The target is a Fis family transcriptional regulator from Actinomycetes, with this sequence: MLSDREIAILEFERRWWLDTSAKNEHIRGEFGVDPVRYFQQLNRLIERPEALDFDPVLVRMLLRRRDEEL

The starting binder is an antibody Fv with these variable domains: VH: QVQLVQSGAEVKKPGSSVKVSCKASGYNSSNFNFNWVRQAPGQGLEYLGIILRAYGVTNYNEKFKGRVTITADKSTSTAYMELSSLRSEDTAVYYCARINTDDLPGSKGKDVWGQGTMVTVSS VL: DVVMTQSPLSLPVTLGQPASISCRSSQSLLTDDGVQLLYWFQQRPGQSPRRLIYQASNRSSGVPDRFSGSGSGTDFTLKISRVEAEDVGVYYCMQSIETDLTFGQGTKLEIK

Structure prediction before any mutation:
């Protein structure tokens, strides 16, 4: 159900990121995409039931963090 | 109903800068993207860049990189586009928009466009 | 950059007749998860643009069903089954497969 890329995105989000600039540089290096594209992909991914099933604690945290920033 | 209201028309000299504001009214800032698009008189649409406010990221069209800056102010629900080193070729109507292309849940939602801001660059 | 090429650039149409606008991209707009990242916009005279079609074939809310989009990969079409006077304006295709969004040149639809 989830692709290798989608799993890699969720595993990347599991890491502790101290600094937005450092995270963005790793996004470019590991995923080969601009951070805007990456976060658009992440935003689509965390809405999917398959992502929740993969890691419910992470996905709920990401949704909560997104909503709190709003 | 979400509305985007832009600042008024501007007349600028070559070499100066312009900063156009775009205020969202009735807007919930969740998953918000501010795109900036311009249109020279009688010409087509040209993309300038985007800010994803929720994630603090921007992307600028490579053509304008180094001259364009897009920012947002959370407290006022306002985005800004600043274009520096203006030339006569920068004369255009500048739009802010929520286009809702790839981001959830907005890919299916209605797009919202500001009314446009005419920027005239002349000596 | 993804180049978007529209045809025709000028489209005079008789009221009540069908219209068809072609858009070709320099690269495929298909994502790995099967979505066509192609969009159609309408700009009426003196107005801001508005989105008609998202992801190649889905009508945006409030768009009449006489508008339809089709196509895949690099070749896409916008059709208007019966042109009405309110349809006068310029139509643009746009891709979002890259973050630097690009538009076609526009197709000016006029009533002849």

The site is mostly helical. On the target, Pro35, Val36 and Phe39 form a hydrophobic patch beside the polar Arg37, Gln40, Gln41, Asn43 and Arg44, and Arg65 to Leu70 supply a further surface near the C-terminus. At the start, heavy-chain CDR-H2 covers the patch, CDR-H1 meets target Arg66, and CDR-H3 lies against target Gln40 and Asn43. The light chain reaches target Val36, Arg37 and Arg44.

All structures and binding effects described here come from computation, and none has been measured. Residues are numbered sequentially along each chain, without a standard antibody scheme. Each variant is built on and compared with the parent sequence, meaning the best design up to that point.

## Variant 1: heavy-chain Y55W and V57F

Both mutations enlarge CDR-H2 residues. Heavy-chain Tyr55 rests on target Phe39 and hydrogen-bonds to Asn43, while heavy-chain Val57 sits against target Val36 and Phe39.

The pair is predicted to destabilize the complex and is dropped. The variant cannot be placed reliably on the target, so its new contacts are unknown. The larger rings may crowd the patch, and tryptophan lacks tyrosine's hydroxyl, but neither mutation can be blamed alone.

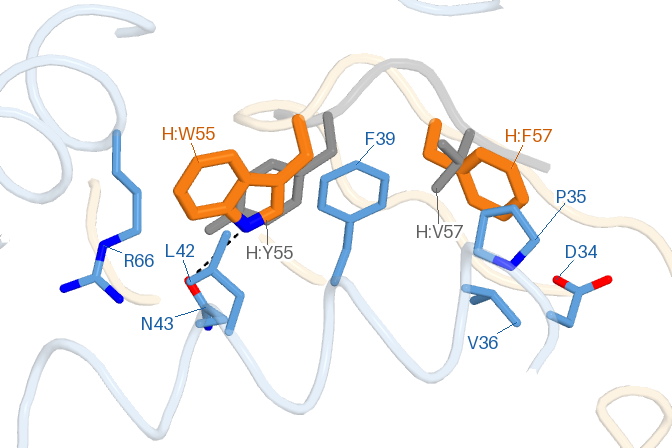
Heavy-chain Y55W and V57F near target Val36, Phe39 and Asn43, with old side chains in gray, new ones in orange and target residues in blue. Here and below, any dashes link polar atoms that lie close in one sampled model; the discussion ignores those that don't recur across predictions.

## Variant 2: heavy-chain N31Y and N59K

Heavy-chain Asn31, in CDR-H1, lies against target Arg66. Heavy-chain Asn59, in CDR-H2, touches target Val36.

These mutations are predicted to be tolerated without improving anything, so the parent sequence stays. The tyrosine still meets target Arg66, and the lysine contacts target Asp34 as well as Val36, though without a salt bridge. Both seem to do much the same job as the asparagines.

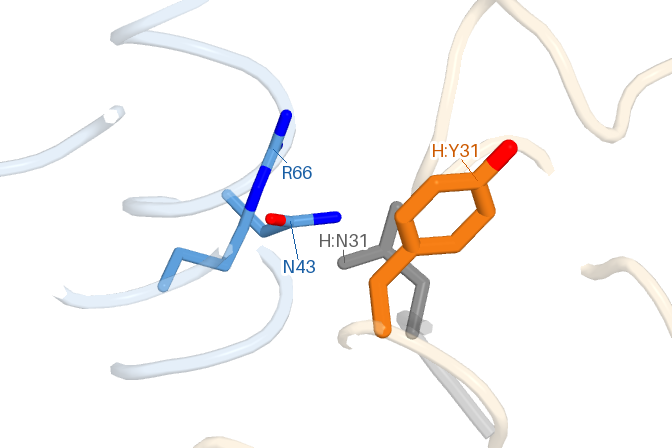
Heavy-chain N31Y beside target Asn43 and Arg66.

## Variant 3: heavy-chain S29L and light-chain T31N

Neither heavy-chain Ser29, in CDR-H1, nor light-chain Thr31, in CDR-L1, has a consistent contact with the target.

Predicted affinity rises, and both mutations enter the parent sequence. The leucine only grazes target Glu69 and the asparagine finds no lasting partner, but the binder shifts on the site. Heavy-chain Ser30 now hydrogen-bonds to target Asp67 and heavy-chain Leu52 reaches target Phe39, while light-chain Asp33 loses its salt bridge to target Arg44. The benefit may come from this repositioning more than from either new side chain directly.

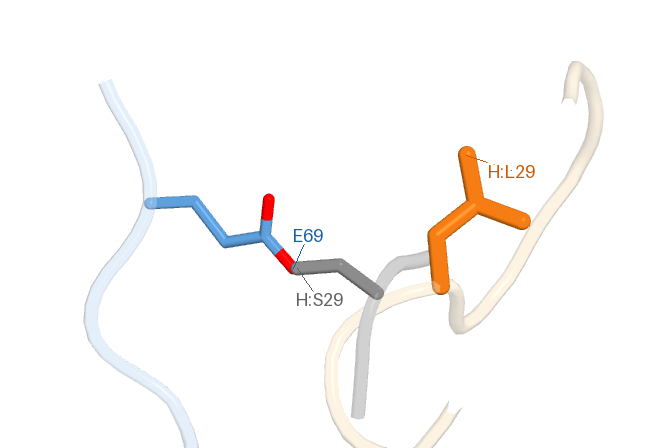
Heavy-chain S29L near target Glu69, with the old binder superimposed on the new pose.

## Variant 4: heavy-chain R53F and D103W

Aromatic rings replace two charges. Heavy-chain Arg53, in CDR-H2, forms a salt bridge with target Glu69, and heavy-chain Asp103, in CDR-H3, lightly touches target Arg37 and Gln41.

This variant comes out behind in the prediction and is set aside. The phenylalanine leans on target Leu70, and the tryptophan on target Gln41 and Arg44. Heavy-chain Lys74 takes over the pairing with target Glu69, while CDR-H1 loses some packing. Removing an acid near the target's arginines is one plausible cost, although the mutations are not tested separately.

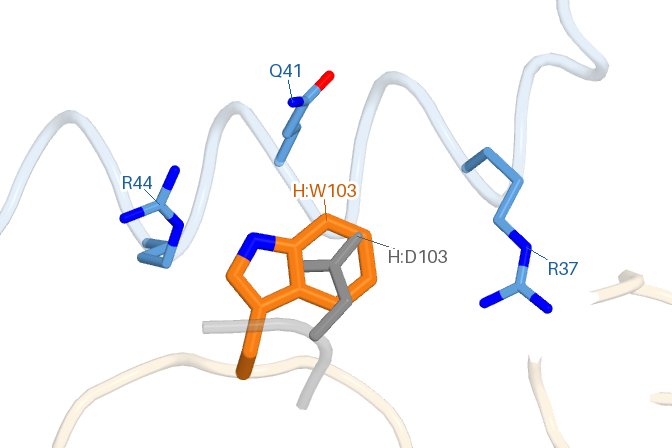
Heavy-chain D103W among target Arg37, Gln41 and Arg44.

## Variant 5: heavy-chain D103E and light-chain S60D

Heavy-chain Asp103, just within reach of target Arg37 and Gln41, gains a methylene and keeps its charge. Light-chain Ser60, in CDR-L2, has no regular target partner.

Together the mutations are predicted to stabilize the complex, and both are carried forward. The glutamate forms salt bridges with target Arg37 and Arg44 and a hydrogen bond with Gln41. The new light-chain aspartate makes no stable contact, and heavy-chain Ser30 loses its hydrogen bond to target Asp67. The glutamate's longer reach is an attractive explanation, but the added light-chain charge could also contribute.

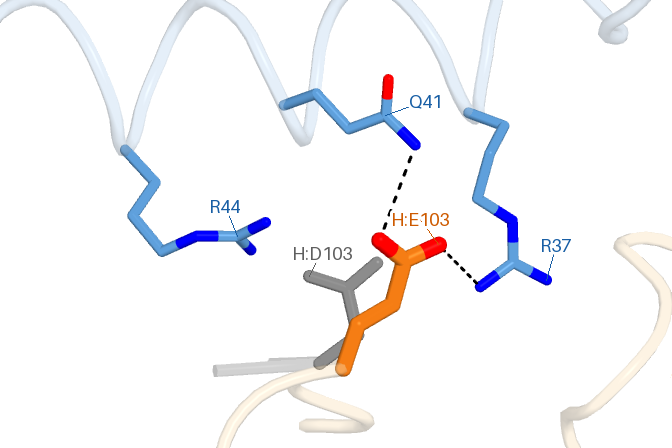
Heavy-chain D103E with target Arg37, Gln41 and Arg44.

## Variant 6: heavy-chain N31V and E103D

Heavy-chain Asn31 now hydrogen-bonds to target Asn43, Glu47 and Arg66. Heavy-chain Glu103, which engages target Arg37, Gln41 and Arg44, returns to aspartate.

Predicted affinity is about level, and the parent sequence is retained. The valine packs against target Asn43 and Arg66. The aspartate holds target Arg37 and Gln41 but misses Arg44, and heavy-chain Asp102 gains contact with target Gln40. Either new packing offsets the lost polar bonds, or the length of the acid matters less than variant 5 suggests.

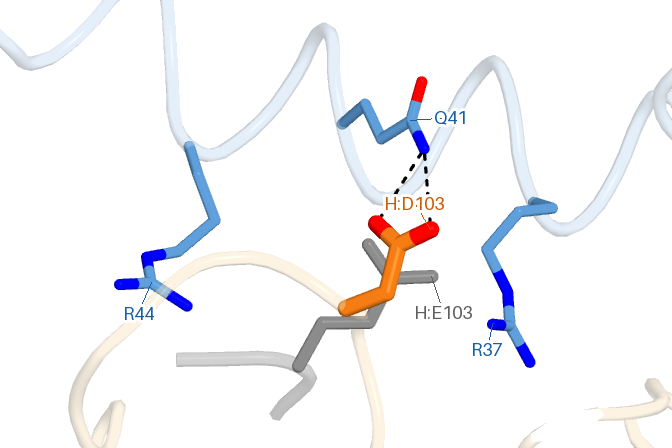
Heavy-chain E103D facing target Arg37, Gln41 and Arg44.

## Variant 7: heavy-chain L29F and L104W

Heavy-chain Leu29 brushes target Leu70, and heavy-chain Leu104, in CDR-H3, lies along target Arg44.

The exchange is predicted to be harmless but brings no advantage, so it is not kept. The phenylalanine sits more fully on target Leu70. The tryptophan spreads over target Glu6, Gln41 and Arg44 and hydrogen-bonds to Glu6. Meanwhile, heavy-chain Val57 loses target Pro35. The added contacts may be balanced by a poorer fit on the hydrophobic patch.

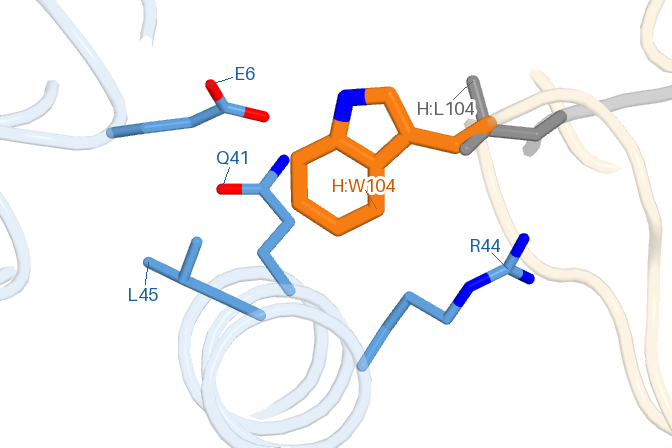
Heavy-chain L104W near target Glu6, Gln41, Arg44 and Leu45.

## Variant 8: heavy-chain S30M and N31D

In CDR-H1, heavy-chain Ser30 touches target Asp67, and heavy-chain Asn31 makes its hydrogen bonds to target Asn43, Glu47 and Arg66.

The variant comes out roughly even in the prediction, leaving the parent sequence in place. The methionine finds target Leu70, while the aspartate has no persistent contact. As in variant 6, losing the asparagine's hydrogen bonds carries no evident net cost, perhaps because water can satisfy the same groups.

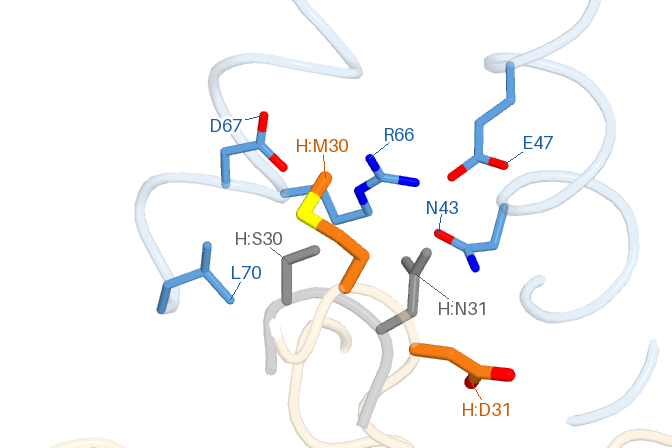
Heavy-chain S30M and N31D with target Asn43, Glu47, Arg66, Asp67 and Leu70.

## Variant 9: heavy-chain R53L and L104Y

In the current parent sequence, heavy-chain Arg53 rests against target Leu70, and heavy-chain Leu104 against target Arg44.

This combination is predicted to be advantageous and becomes the parent sequence. Each new side chain keeps its predecessor's partner. Elsewhere, heavy-chain Lys74, a framework residue, gains hydrogen bonds to the target backbone at Arg66 and Glu68, and packing on target Arg66 passes from heavy-chain Asn31 to Ser30. Leucine plausibly suits a nonpolar neighbor better than arginine does, and a tyrosine ring can lie favorably against an arginine. Either could account for the gain.

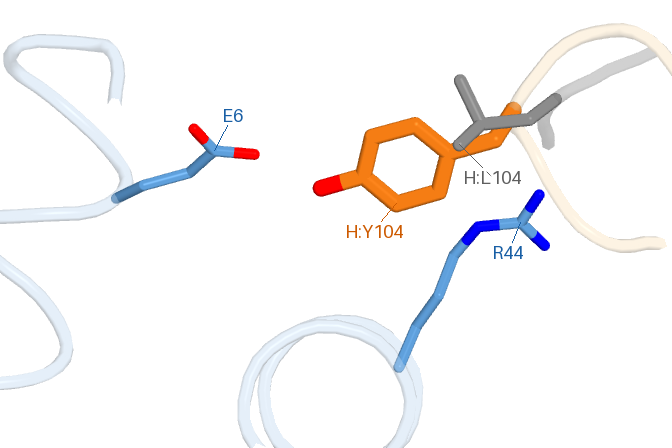
Heavy-chain L104Y beside target Glu6 and Arg44.

## Variant 10: light-chain I97L and D100S

Both positions are in CDR-L3. Light-chain Ile97 makes only glancing contact with target Arg37, and light-chain Asp100 has no steady target partner.

The variant comes out ahead in the prediction, and both mutations are kept. The new residues engage the target no more than the old ones. However, heavy-chain Ser30 gains a backbone hydrogen bond to target Asn43, and heavy-chain Asn59 bonds to target Asp34. Heavy-chain Asn31 loses its bond to target Glu47, and heavy-chain Glu103 its packing on target Arg37. Local contacts do not explain the gain, which may be indirect.

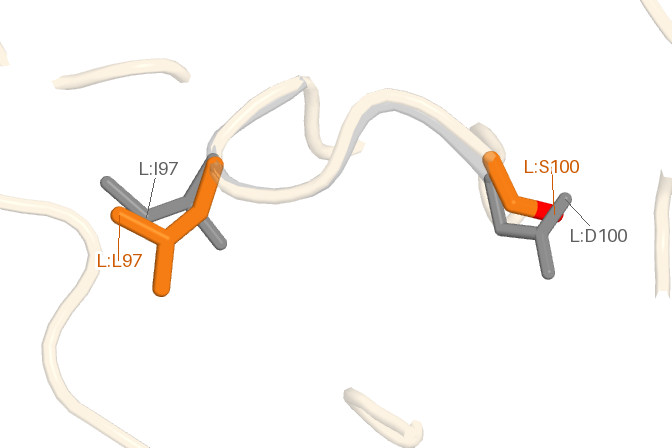
Light-chain I97L and D100S, with no target residue near enough to be shown.

## Variant 11: heavy-chain S30R and E103D

Heavy-chain Ser30 touches target Arg66 and has its backbone hydrogen bond to Asn43. Heavy-chain Glu103 pairs with target Arg37 and hydrogen-bonds to Gln41.

Predicted affinity hardly moves, so neither mutation is adopted. The arginine forms a salt bridge with target Asp67 but puts its positive charge close to target Arg66. The aspartate only skims target Arg37, Gln41 and Arg44, and heavy-chain Asp102 loses a salt bridge to target Arg44. The new ion pair may compensate for these drawbacks.

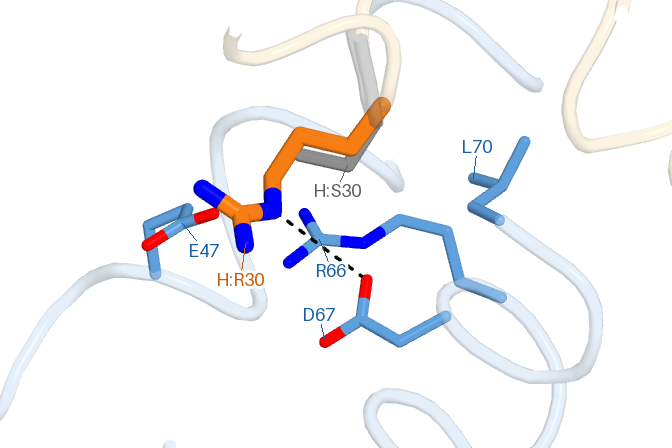
Heavy-chain S30R near target Glu47, Arg66, Asp67 and Leu70.

## Variant 12: heavy-chain L29V and light-chain S96E

Heavy-chain Leu29 grazes target Leu70. Light-chain Ser96, in CDR-L3, makes a backbone hydrogen bond with target Arg37.

The pair is predicted to be harmful and is discarded. The glutamate keeps the backbone bond and even adds a salt bridge to target Arg37. The valine, however, loses touch with the target, heavy-chain Ser30 releases target Asn43 and Arg66, and heavy-chain Leu53 leaves target Leu70. A longer side chain at heavy-chain position 29 may help seat these loops, which would fit the earlier results with serine, leucine and phenylalanine. A cost from the glutamate cannot be excluded.

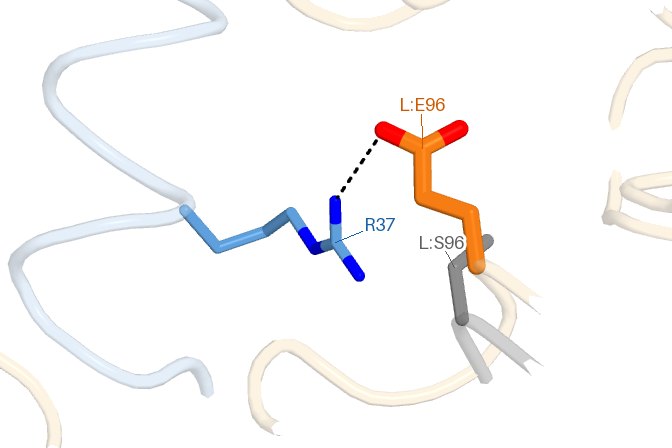
Light-chain S96E next to target Arg37.

## Variant 13: heavy-chain Y104N and P105D

In CDR-H3, heavy-chain Tyr104 lies against target Arg44, while heavy-chain Pro105 makes no consistent contact.

The mutations are predicted to be tolerated, with no gain, and the parent sequence stands. Both new side chains only just reach target Arg44, and heavy-chain Glu103 loses its hydrogen bond to target Gln41. Extra negative charge near the arginine may make up for lost packing, so a ring at heavy-chain position 104 does not appear essential.

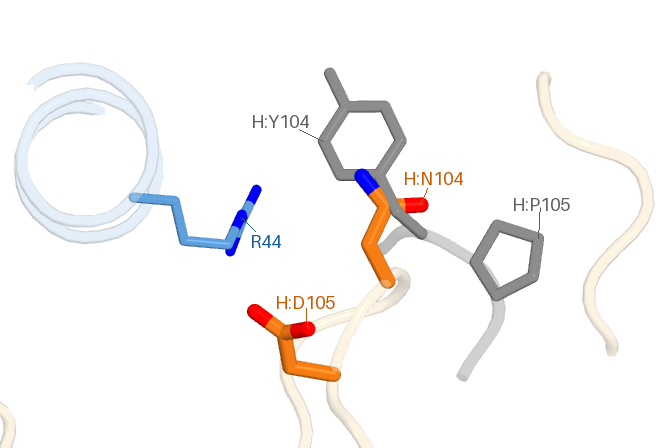
Heavy-chain Y104N and P105D beside target Arg44.

## Variant 14: heavy-chain A54Y and V57L

In CDR-H2, heavy-chain Ala54 lightly touches target Arg66 and Leu70. Heavy-chain Val57 nestles against target Pro35, Val36 and Phe39.

Predicted affinity falls sharply, and the variant is rejected. The tyrosine contacts target Arg66 and Glu69 and hydrogen-bonds to the backbone of Arg65, but the leucine misses target Val36. Despite some new contacts elsewhere, heavy-chain Leu52 loses target Phe39, heavy-chain Leu53 loses target Leu70, and heavy-chain Ser30 loses its bond to target Asn43. Added bulk probably disturbs a closely fitted loop, as it may in variant 1.

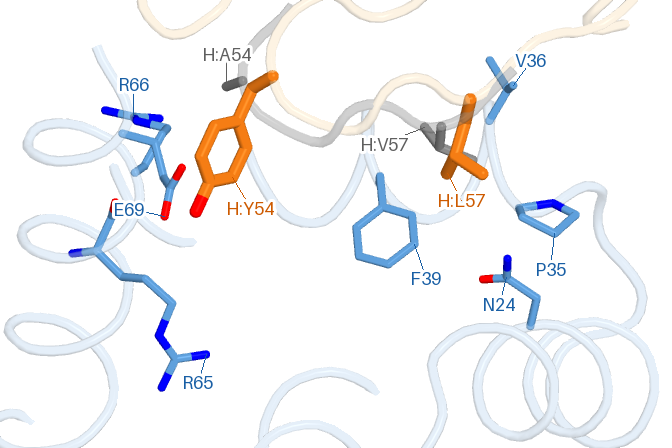
Heavy-chain A54Y and V57L with target Pro35, Val36, Phe39, Arg65, Arg66 and Glu69.

## Variant 15: heavy-chain I50L and Y55R

Heavy-chain Ile50, in CDR-H2, touches target Val36. Heavy-chain Tyr55 fits against target Phe39, Asn43 and Arg66 and hydrogen-bonds to Asn43.

This pair is predicted to be severely damaging and is not carried forward. The leucine still meets target Val36, but the arginine retains only target Phe39. Heavy-chain Ser30 trades its bond to target Asn43 for one to Asp67, and heavy-chain Lys74 loses its bonds to the target backbone at Arg65 and Arg66. Replacing a well-seated ring with a flexible positive side chain near target Arg66 is the likelier cause, though it is not isolated.

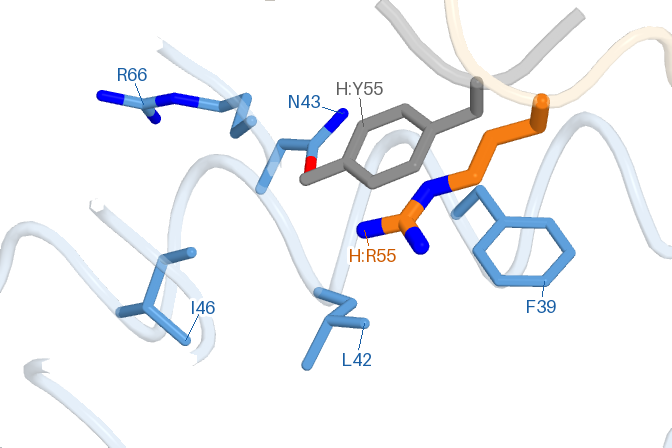
Heavy-chain Y55R among target Phe39, Leu42, Asn43, Ile46 and Arg66.

## What the predictions favor

The best design is variant 10, which comes out far ahead of the start in the prediction. It carries heavy-chain S29L, R53L, D103E and L104Y, and light-chain T31N, S60D, I97L and D100S.

Its sequence is: VH: QVQLVQSGAEVKKPGSSVKVSCKASGYNLSNFNFNWVRQAPGQGLEYLGIILLAYGVTNYNEKFKGRVTITADKSTSTAYMELSSLRSEDTAVYYCARINTDEYPGSKGKDVWGQGTMVTVSS VL: DVVMTQSPLSLPVTLGQPASISCRSSQSLLNDDGVQLLYWFQQRPGQSPRRLIYQASNRDSGVPDRFSGSGSGTDFTLKISRVEAEDVGVYYCMQSLETSLTFGQGTKLEIK

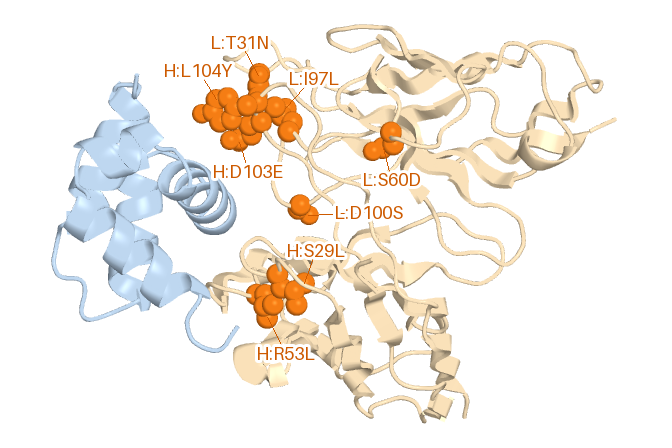
The whole final complex, with the target in pale blue, the binder in pale orange and side chains that differ from the start as orange spheres.

The predictions favor a closely fitted hydrophobic CDR-H2. Heavy-chain Ile50, Leu52 and Val57 cover the patch formed by target Pro35, Val36 and Phe39, and heavy-chain Tyr55 combines ring packing with a hydrogen bond to target Asn43. Toward the target's C-terminus, the favored design has leucines at heavy-chain positions 29 and 53 near target Leu70, with heavy-chain Lys74 bonding to the target backbone.

Target Arg37 and Arg44 appear best met by an acidic CDR-H3, here heavy-chain Asp102 and Glu103, supported by backbone hydrogen bonds from light-chain Ser96 and Glu98 to target Arg37. In the combinations tried, aspartate also serves at heavy-chain position 103, and heavy-chain positions 30, 31 and 104 accept varied side chains.

The predictions argue against adding bulk at heavy-chain positions 54 and 57, replacing heavy-chain Tyr55, or putting large aromatics at heavy-chain positions 53 and 103, though each warning rests on paired mutations. They favor preserving the fit of the heavy-chain loops over adding a salt bridge or hydrogen bond at its expense.